A binder at this site has to cover nonpolar side chains on a set of β-strands while accommodating the charged groups and backbone polar atoms among them. Any polar group it buries gives up water and needs a partner in return. The target is an ATP synthase F1 complex delta/epsilon subunit N-terminal domain-containing protein from Kiritimatiellales, and the binder is a 126-residue nanobody. All structures and binding effects here are computed, not measured.

Target sequence, possibly one domain of the protein: MAKLLRVKLITPQEVAFDGTAVAVTIPAETGEMQVYQGHIPVLARIIKGIIRIENSKTFVVCFQADEGFFRVTPDEVSLLVDQVTPMSSGRS

Starting nanobody: QVQLQESGGGLVQAGGSLRLSCAASERTDDIKLMGWFRQGPGKEREFAAAIRLSNGKTYYADSVKGRFTISRDNDKNTVYLQMNSLKPDDTAVYYCAAMRVFVAGLVPEAEFYDYWGQGTQVTVSS

Predicted structure:
């Protein structure tokens, strides 16, 4: 099986994304960060910017996010943000 | 892969009720959302209702809100669509569908559902 991350993007109002991904790109306060399966543990702040979730080469979802926090383990990414707006979603 | 099997379709008089069922095969952990689309004569396929499998949150198209209720079994392998106050305009083939990757805002978008049933006919006579 492919090596995948389990990803949840959560706001106070709703779960915005729940599924698997090969990569997640996060606007962290220390700089933009890209996460793949096997990444070392991280707990850090999200600043206003674009969260990009790549389920596959042909299925990418982007969200404009406000401030929040994210947690990375080798197999999971959890993102908690105050508000998100969907920007683009494509399946090709 | 996952197989979806609908049942419960049929002929019913206007004002009547019908209950559809959709059973998923044994891979519910991969499925985040299950729901129903419908396609009436000469119409495009349209979203009707869906339910999140993890927490039971429901979603409805405006055209069915207040009349249709979606629910799920305790084992989370079966969803039901209770259709009340049926109208002739509800006549359609009803398709069960499942989404492996949940994205808020994409619930009504058929292209983002990974698994589809064969459909069950609902006919509402006047």

Residues are numbered sequentially along each chain, not by an antibody scheme. The nanobody initially meets the target mainly through CDR3, with further contacts from Lys32 in CDR1 and Arg52 in CDR2. Each round modifies the reference, the best design up to that point.

## Round 1: position 114

The p.Asp114Lys variant is predicted to bind far more weakly than the reference. Asp114 in CDR3 forms a salt bridge with target Arg91, whereas lysine finds no lasting partner. Removing an attraction and placing like charges near each other plausibly explains the loss. Asp114 stays.

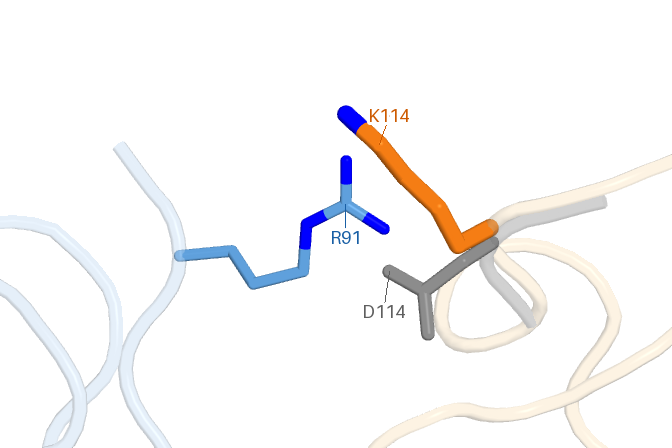
The p.Asp114Lys change near target Arg91, with the old side chain in gray, the new one in orange and target residues in blue. The close-ups each come from a single predicted structure, whose polar contacts are dashed; some don't hold up in repeat predictions, and the text doesn't count them.

## Round 2: position 104

For p.Ala104Ile, predicted affinity holds about steady. Ala104 in CDR3 rests against target Ala16 and shares a backbone hydrogen bond with it. Isoleucine keeps both interactions and also reaches target Glu14. There seems to be room for a larger side chain, but this one brings no clear benefit and is not adopted.

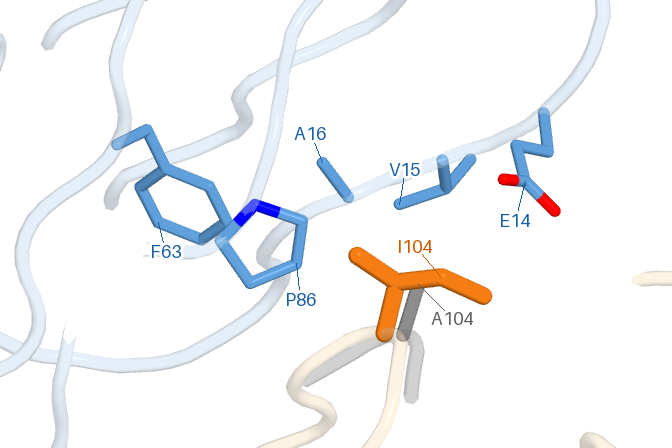
The p.Ala104Ile change beside target Glu14, Ala16 and Pro86.

## Round 3: positions 103 and 112

The p.Val103Leu/p.Phe112Gly variant shows greatly reduced binding in the model. In CDR3, leucine keeps valine's contacts with target Phe17 and Val61 and adds Phe59. Glycine retains the backbone hydrogen bond to target Arg91 but has no ring to lay against Phe59 and Arg91. Binder Ala104 also loses its hold on target Ala16, suggesting a displaced loop. Neither change is kept.

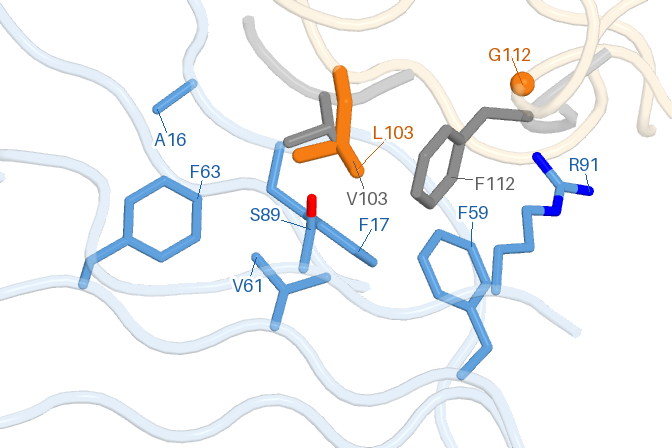
The p.Val103Leu/p.Phe112Gly changes with target Phe17, Phe59, Val61 and Arg91.

## Round 4: positions 113 and 114

CDR3 is changed by p.Tyr113Asp/p.Asp114Trp, and the predicted result is weaker binding. Position 113 is peripheral, grazing target Arg91 as tyrosine and Ser56 as aspartate. Trp114 gives up the Arg91 salt bridge without a replacement, and binder Phe102 slips off target Val15. The neighboring acid evidently does not stand in for Asp114, and the reference stands.

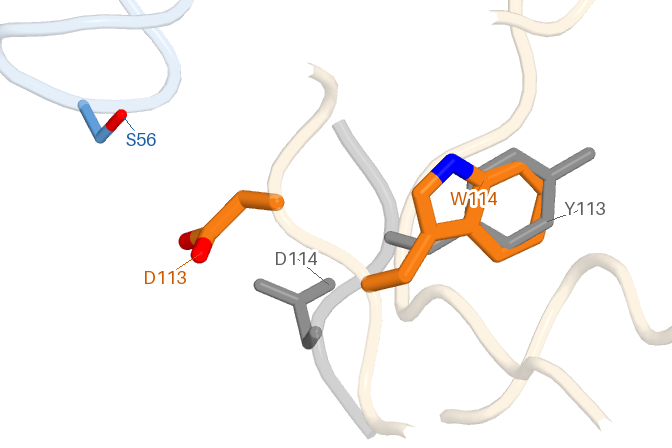
The p.Tyr113Asp/p.Asp114Trp changes near target Ser56, with the old binder overlaid on the new pose.

## Round 5: position 101

For p.Val101Leu, the model expects binding to fall sharply. Val101 in CDR3 nestles against target Phe17 and Phe59. With leucine, the complex cannot be placed reliably, so no new contacts can be read. Both residues are hydrophobic, which suggests that valine's compact, β-branched shape matters. Valine stays.

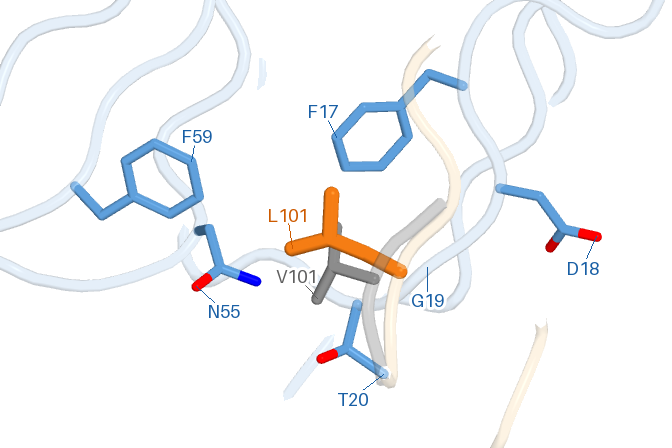
The p.Val101Leu change near target Phe17 and Phe59.

## Round 6: positions 100 and 109

With p.Arg100Leu/p.Glu109Arg, the predicted interaction is reinforced. Both positions lie in CDR3. Residue 100 only brushes target Asp18 and Gly19 before and after, and residue 109 has no persistent target partner in either form. The contacts do not explain the gain, and neither change can be credited alone. Both enter the reference.

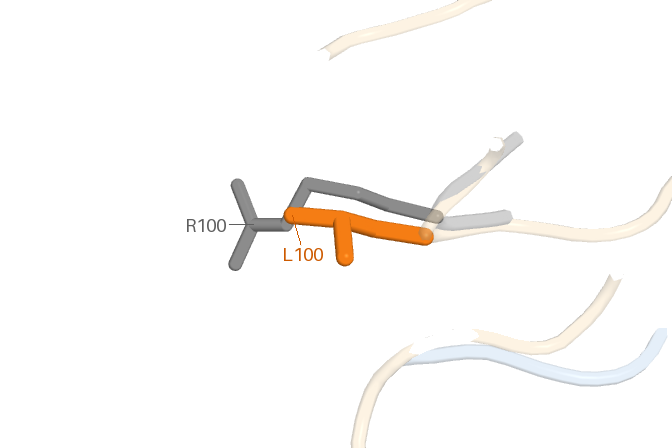
The p.Arg100Leu change, with no target residue close enough to be drawn.

## Round 7: positions 52 and 104

In predicted binding, p.Arg52Phe/p.Ala104Leu outperforms the reference. Arg52, salt-bridged to target Asp18 in the starting design, only skims Val15 in the current reference. Phenylalanine lies against both. Leu104 preserves the backbone bond and contact with target Ala16 while extending to Glu14 and Pro86. Binder Phe102 also gains contact with Ala16, and binder Glu111 a hydrogen bond involving the backbone with target Arg91. Broader surface burial probably helps, though the two contributions cannot be separated. Both changes carry forward.

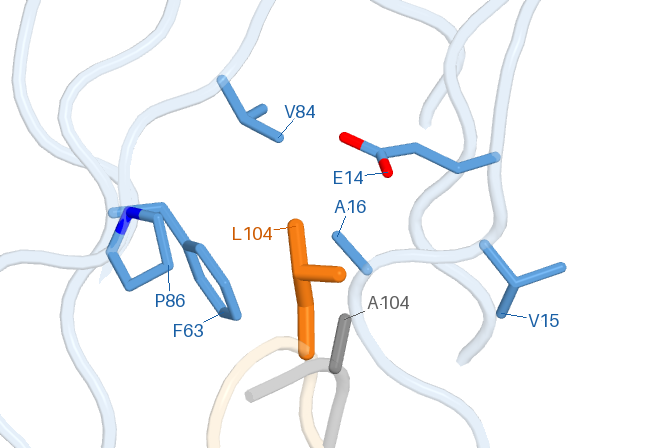
The p.Ala104Leu change beside target Glu14, Ala16 and Pro86.

## Round 8: positions 102 and 106

For p.Phe102Ser/p.Leu106Arg, computed affinity declines steeply. In the reference CDR3, Phe102 covers target Val15 and Ala16 and pairs its backbone with Asp18, while Leu106 touches target Ser89. The variant yields no trustworthy binding geometry. Replacing hydrophobic side chains with polar ones may deprive the loop of support, but either change could be responsible. Both are dropped.

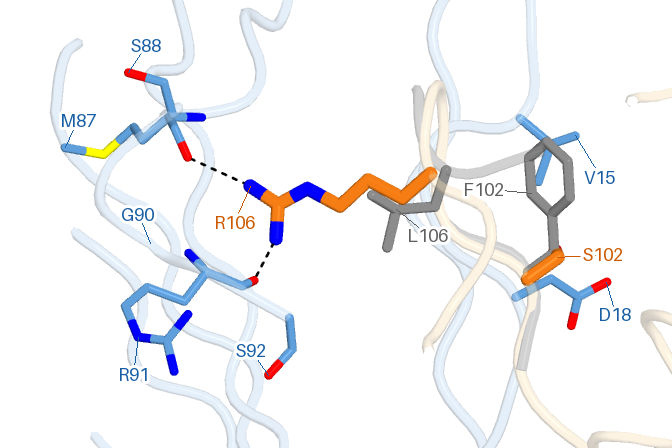
The p.Phe102Ser/p.Leu106Arg changes with target Val15, Asp18 and Arg91.

## Round 9: position 32

The p.Lys32Ala variant shows much weaker predicted binding. Lys32 lies along target Asp18 and forms a salt bridge with it, whereas alanine is uncharged and scarcely reaches it. Binder Leu106 also leaves target Ser89. This single change suggests that CDR1 supplies an important electrostatic anchor, and lysine is retained.

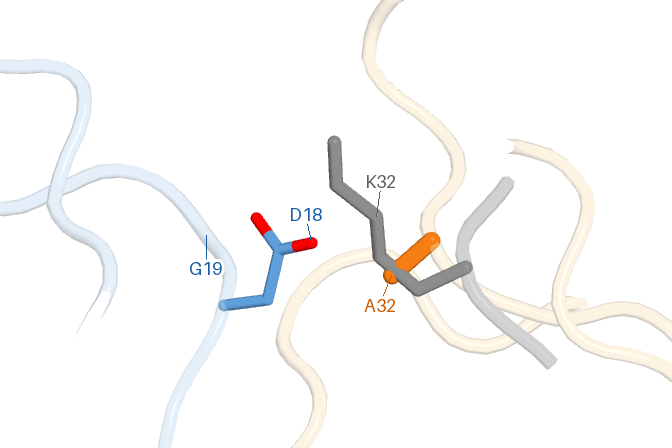
The p.Lys32Ala change near target Asp18 and Gly19.

## Round 10: positions 104 and 114

The binder receives p.Leu104Lys/p.Asp114Thr, and modelled binding is impaired. Lys104 keeps the Ala16 interactions and forms a salt bridge with target Glu14, but loses Pro86. Thr114 abandons the salt bridge with target Arg91, and binder Glu111 loses its hydrogen bond there too. The new ion pair apparently cannot repay these losses, so the reference is unchanged.

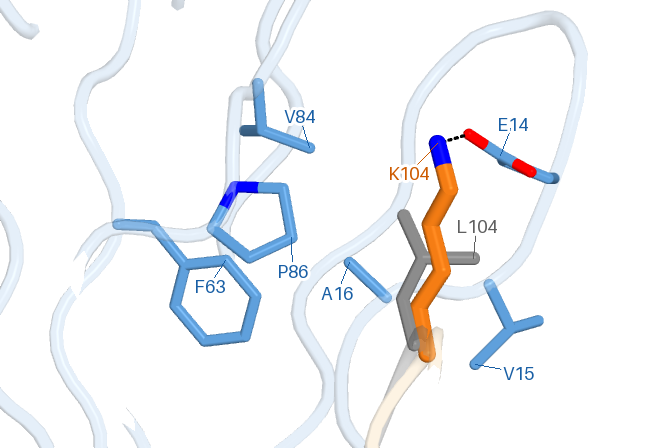
The p.Leu104Lys change beside target Glu14, Ala16 and Pro86.

## Round 11: position 101

For p.Val101Gln, binding is expected to fall. Glutamine keeps target Phe59, touches Gly19 and Asn55, and hydrogen-bonds to Thr20 and Asn55. However, it leaves Phe17, and binder Leu106 loses target Ser89. Hydrogen bonds that merely replace those to water may be worth less than valine's close nonpolar fit. Valine stays.

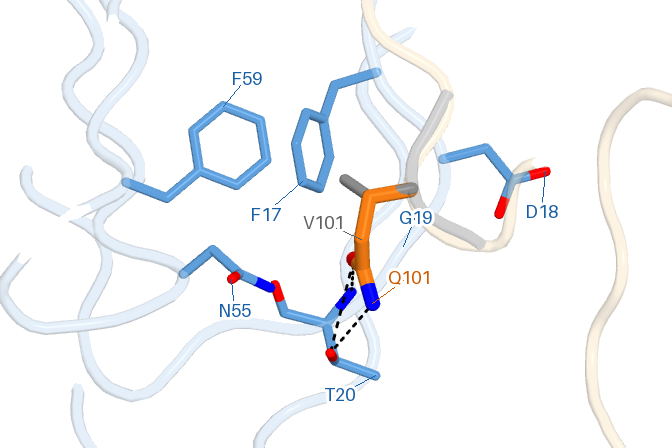
The p.Val101Gln change among target Phe17, Thr20, Asn55 and Phe59.

## Round 12: positions 103 and 112

With p.Val103Leu/p.Phe112Ser, the predicted interaction is severely undermined. Leu103 keeps target Val61 but trades Phe17 for Phe59 and Phe63, while Ser112 loses the ring's contacts with Phe59 and Arg91. Binder Val101 and Phe102 gain target Gly19 and Asp18, respectively, but Leu104 and Leu106 release Pro86 and Ser89. As in round 3, the larger residue at 103 and the missing ring are confounded. Both changes are discarded.

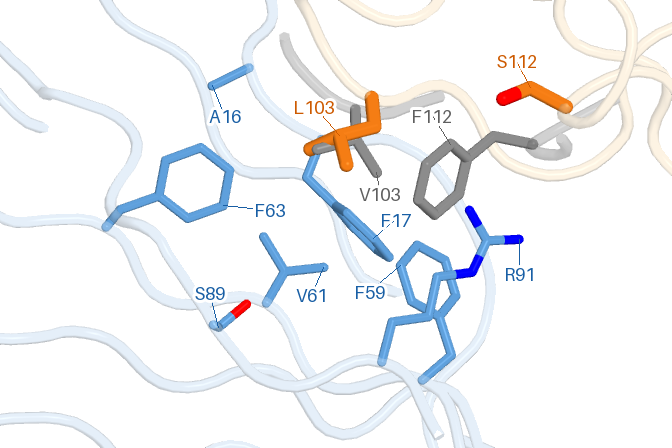
The p.Val103Leu/p.Phe112Ser changes with target Phe17, Phe59, Phe63 and Arg91.

## Round 13: positions 101 and 104

The p.Val101Ala/p.Leu104Ile variant underperforms the reference in predicted binding. Ala101 retains target Phe17 but falls short of Phe59. Ile104 keeps Glu14 and Ala16, including the backbone bond, but misses Pro86. Each change uncovers some nonpolar surface, so both may contribute. Neither is adopted.

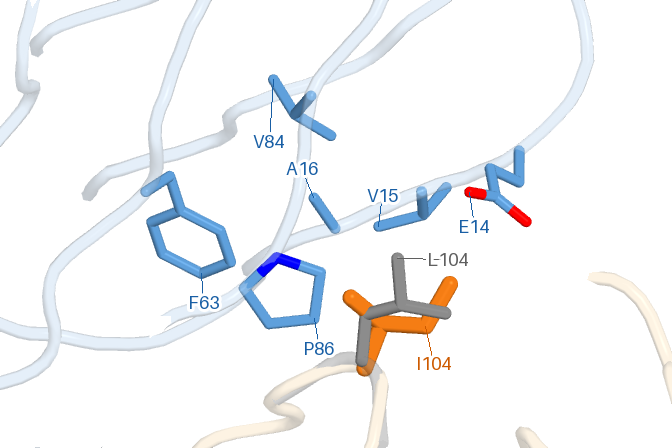
The p.Leu104Ile change beside target Glu14, Ala16 and Pro86.

## Round 14: position 32

For p.Lys32Pro, predicted affinity declines. Proline still sits against target Asp18, which binder Phe102 now also contacts, but it cannot form lysine's salt bridge. Together with the alanine result, this suggests that covering Asp18 does not substitute for pairing with its charge. Lys32 stays.

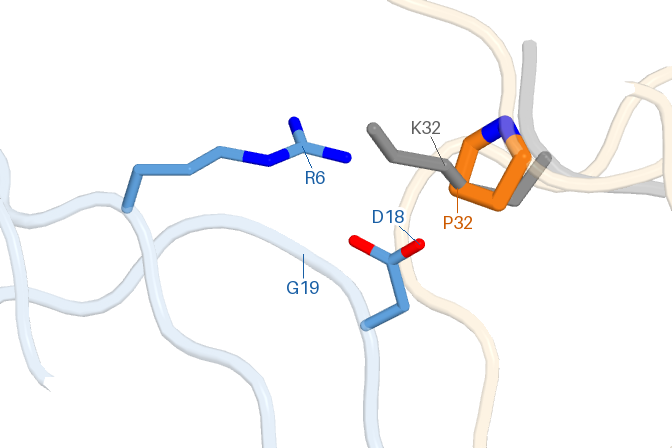
The p.Lys32Pro change near target Arg6, Asp18 and Gly19.

## Round 15: position 52

The p.Phe52Tyr variant shows improved binding in the model. Tyrosine preserves the ring contacts with target Val15 and Asp18 and adds a hydrogen bond to Asp18. Its hydroxyl likely gives the partly covered carboxylate a partner at no cost in packing. CDR3 adjusts too: Val101 gains target Gly19, Leu106 gains Phe59, and Phe112 regains its backbone bond to Arg91, while Phe102 loses Ala16. This variant becomes the reference.

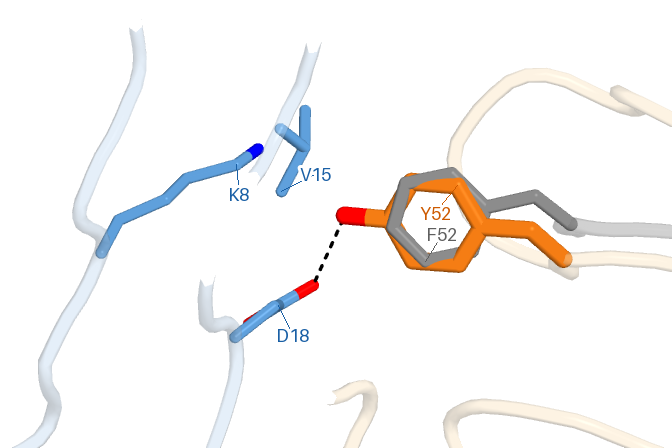
The p.Phe52Tyr change with target Lys8, Val15 and Asp18.

## Round 16: positions 52 and 54

CDR2 is changed by p.Tyr52Trp/p.Ser54Gly, and a large loss of binding is predicted. Tryptophan still covers target Val15 and Asp18 but lacks the hydrogen bond. Glycine loses serine's marginal contact with target Lys8 and Asp18. Since Phe52 also lacked that bond, ring bulk or added loop flexibility may contribute as well. Neither change is kept.

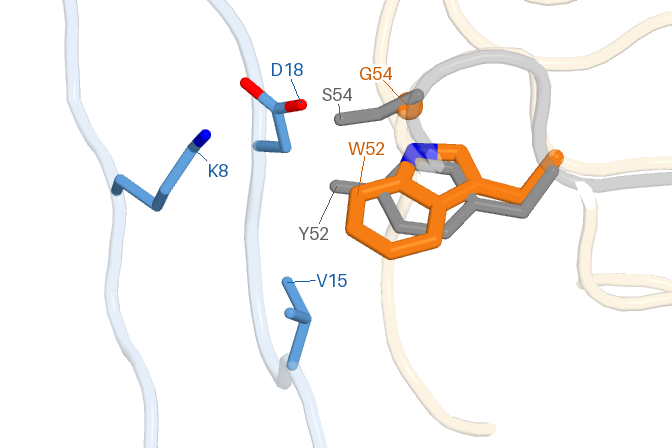
The p.Tyr52Trp/p.Ser54Gly changes with target Lys8, Val15 and Asp18.

## Round 17: positions 52 and 112

For p.Tyr52Glu/p.Phe112Leu, the model expects binding to drop. Glu52 hardly reaches target Val15 and loses Asp18, whose charge may repel it. Leu112 retains target Phe59 but loses Arg91, including the backbone bond. Binder Val101 and Leu106 also leave Phe59, although Phe102 regains target Ala16. Either lost ring could matter, and the reference stands.

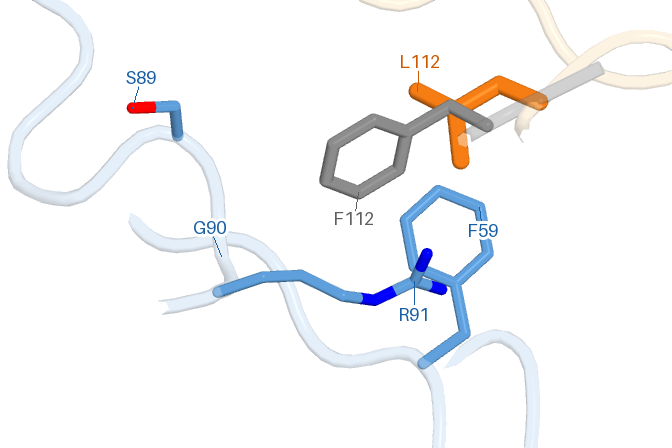
The p.Phe112Leu change near target Phe59 and Arg91.

## The resulting design

The best design is the round 15 variant, which differs from the start by p.Arg52Tyr/p.Arg100Leu/p.Ala104Leu/p.Glu109Arg. It is predicted to bind far better than the starting nanobody, with a confidently modelled interface.

Final sequence: QVQLQESGGGLVQAGGSLRLSCAASERTDDIKLMGWFRQGPGKEREFAAAIYLSNGKTYYADSVKGRFTISRDNDKNTVYLQMNSLKPDDTAVYYCAAMLVFVLGLVPRAEFYDYWGQGTQVTVSS

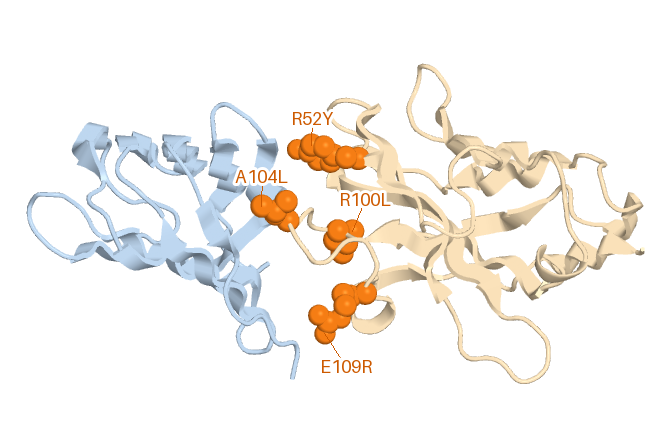
The whole final complex, with the target in pale blue, the binder in pale orange and side chains that differ from the start as orange spheres.

## What the target asks of a binder

The predictions favor a hydrophobic CDR3 paired with the target's strand backbone and flanked by complementary charges. Binder Lys32 supplies a positive charge for target Asp18, and binder Asp114 a negative one for Arg91. At position 52, the favored side chain is tyrosine, which both covers target Val15 and hydrogen-bonds to Asp18.

Within CDR3, position 101 favors compact valine against target Phe59. Phe102 and Leu104 make backbone hydrogen bonds with target Asp18 and Ala16, while their side chains cover Val15 and reach Pro86, respectively. Val103 fits against target Phe17 and Val61, and Leu106 and Phe112 cover Phe59, with the latter also meeting Arg91. Support for these side chains, apart from Val101, comes from combined changes and is less certain. Leu100 and Arg109 are favored as a pair, without an evident contact-based reason.

The predictions argue against removing either salt bridge, lengthening Val101, or replacing the rings at 52, 102 and 112 with small or polar residues. New hydrogen bonds and ion pairs are not rewarded when established interactions are lost along the way. The clearest isolated gain comes from adding a polar partner while keeping the packing already in place.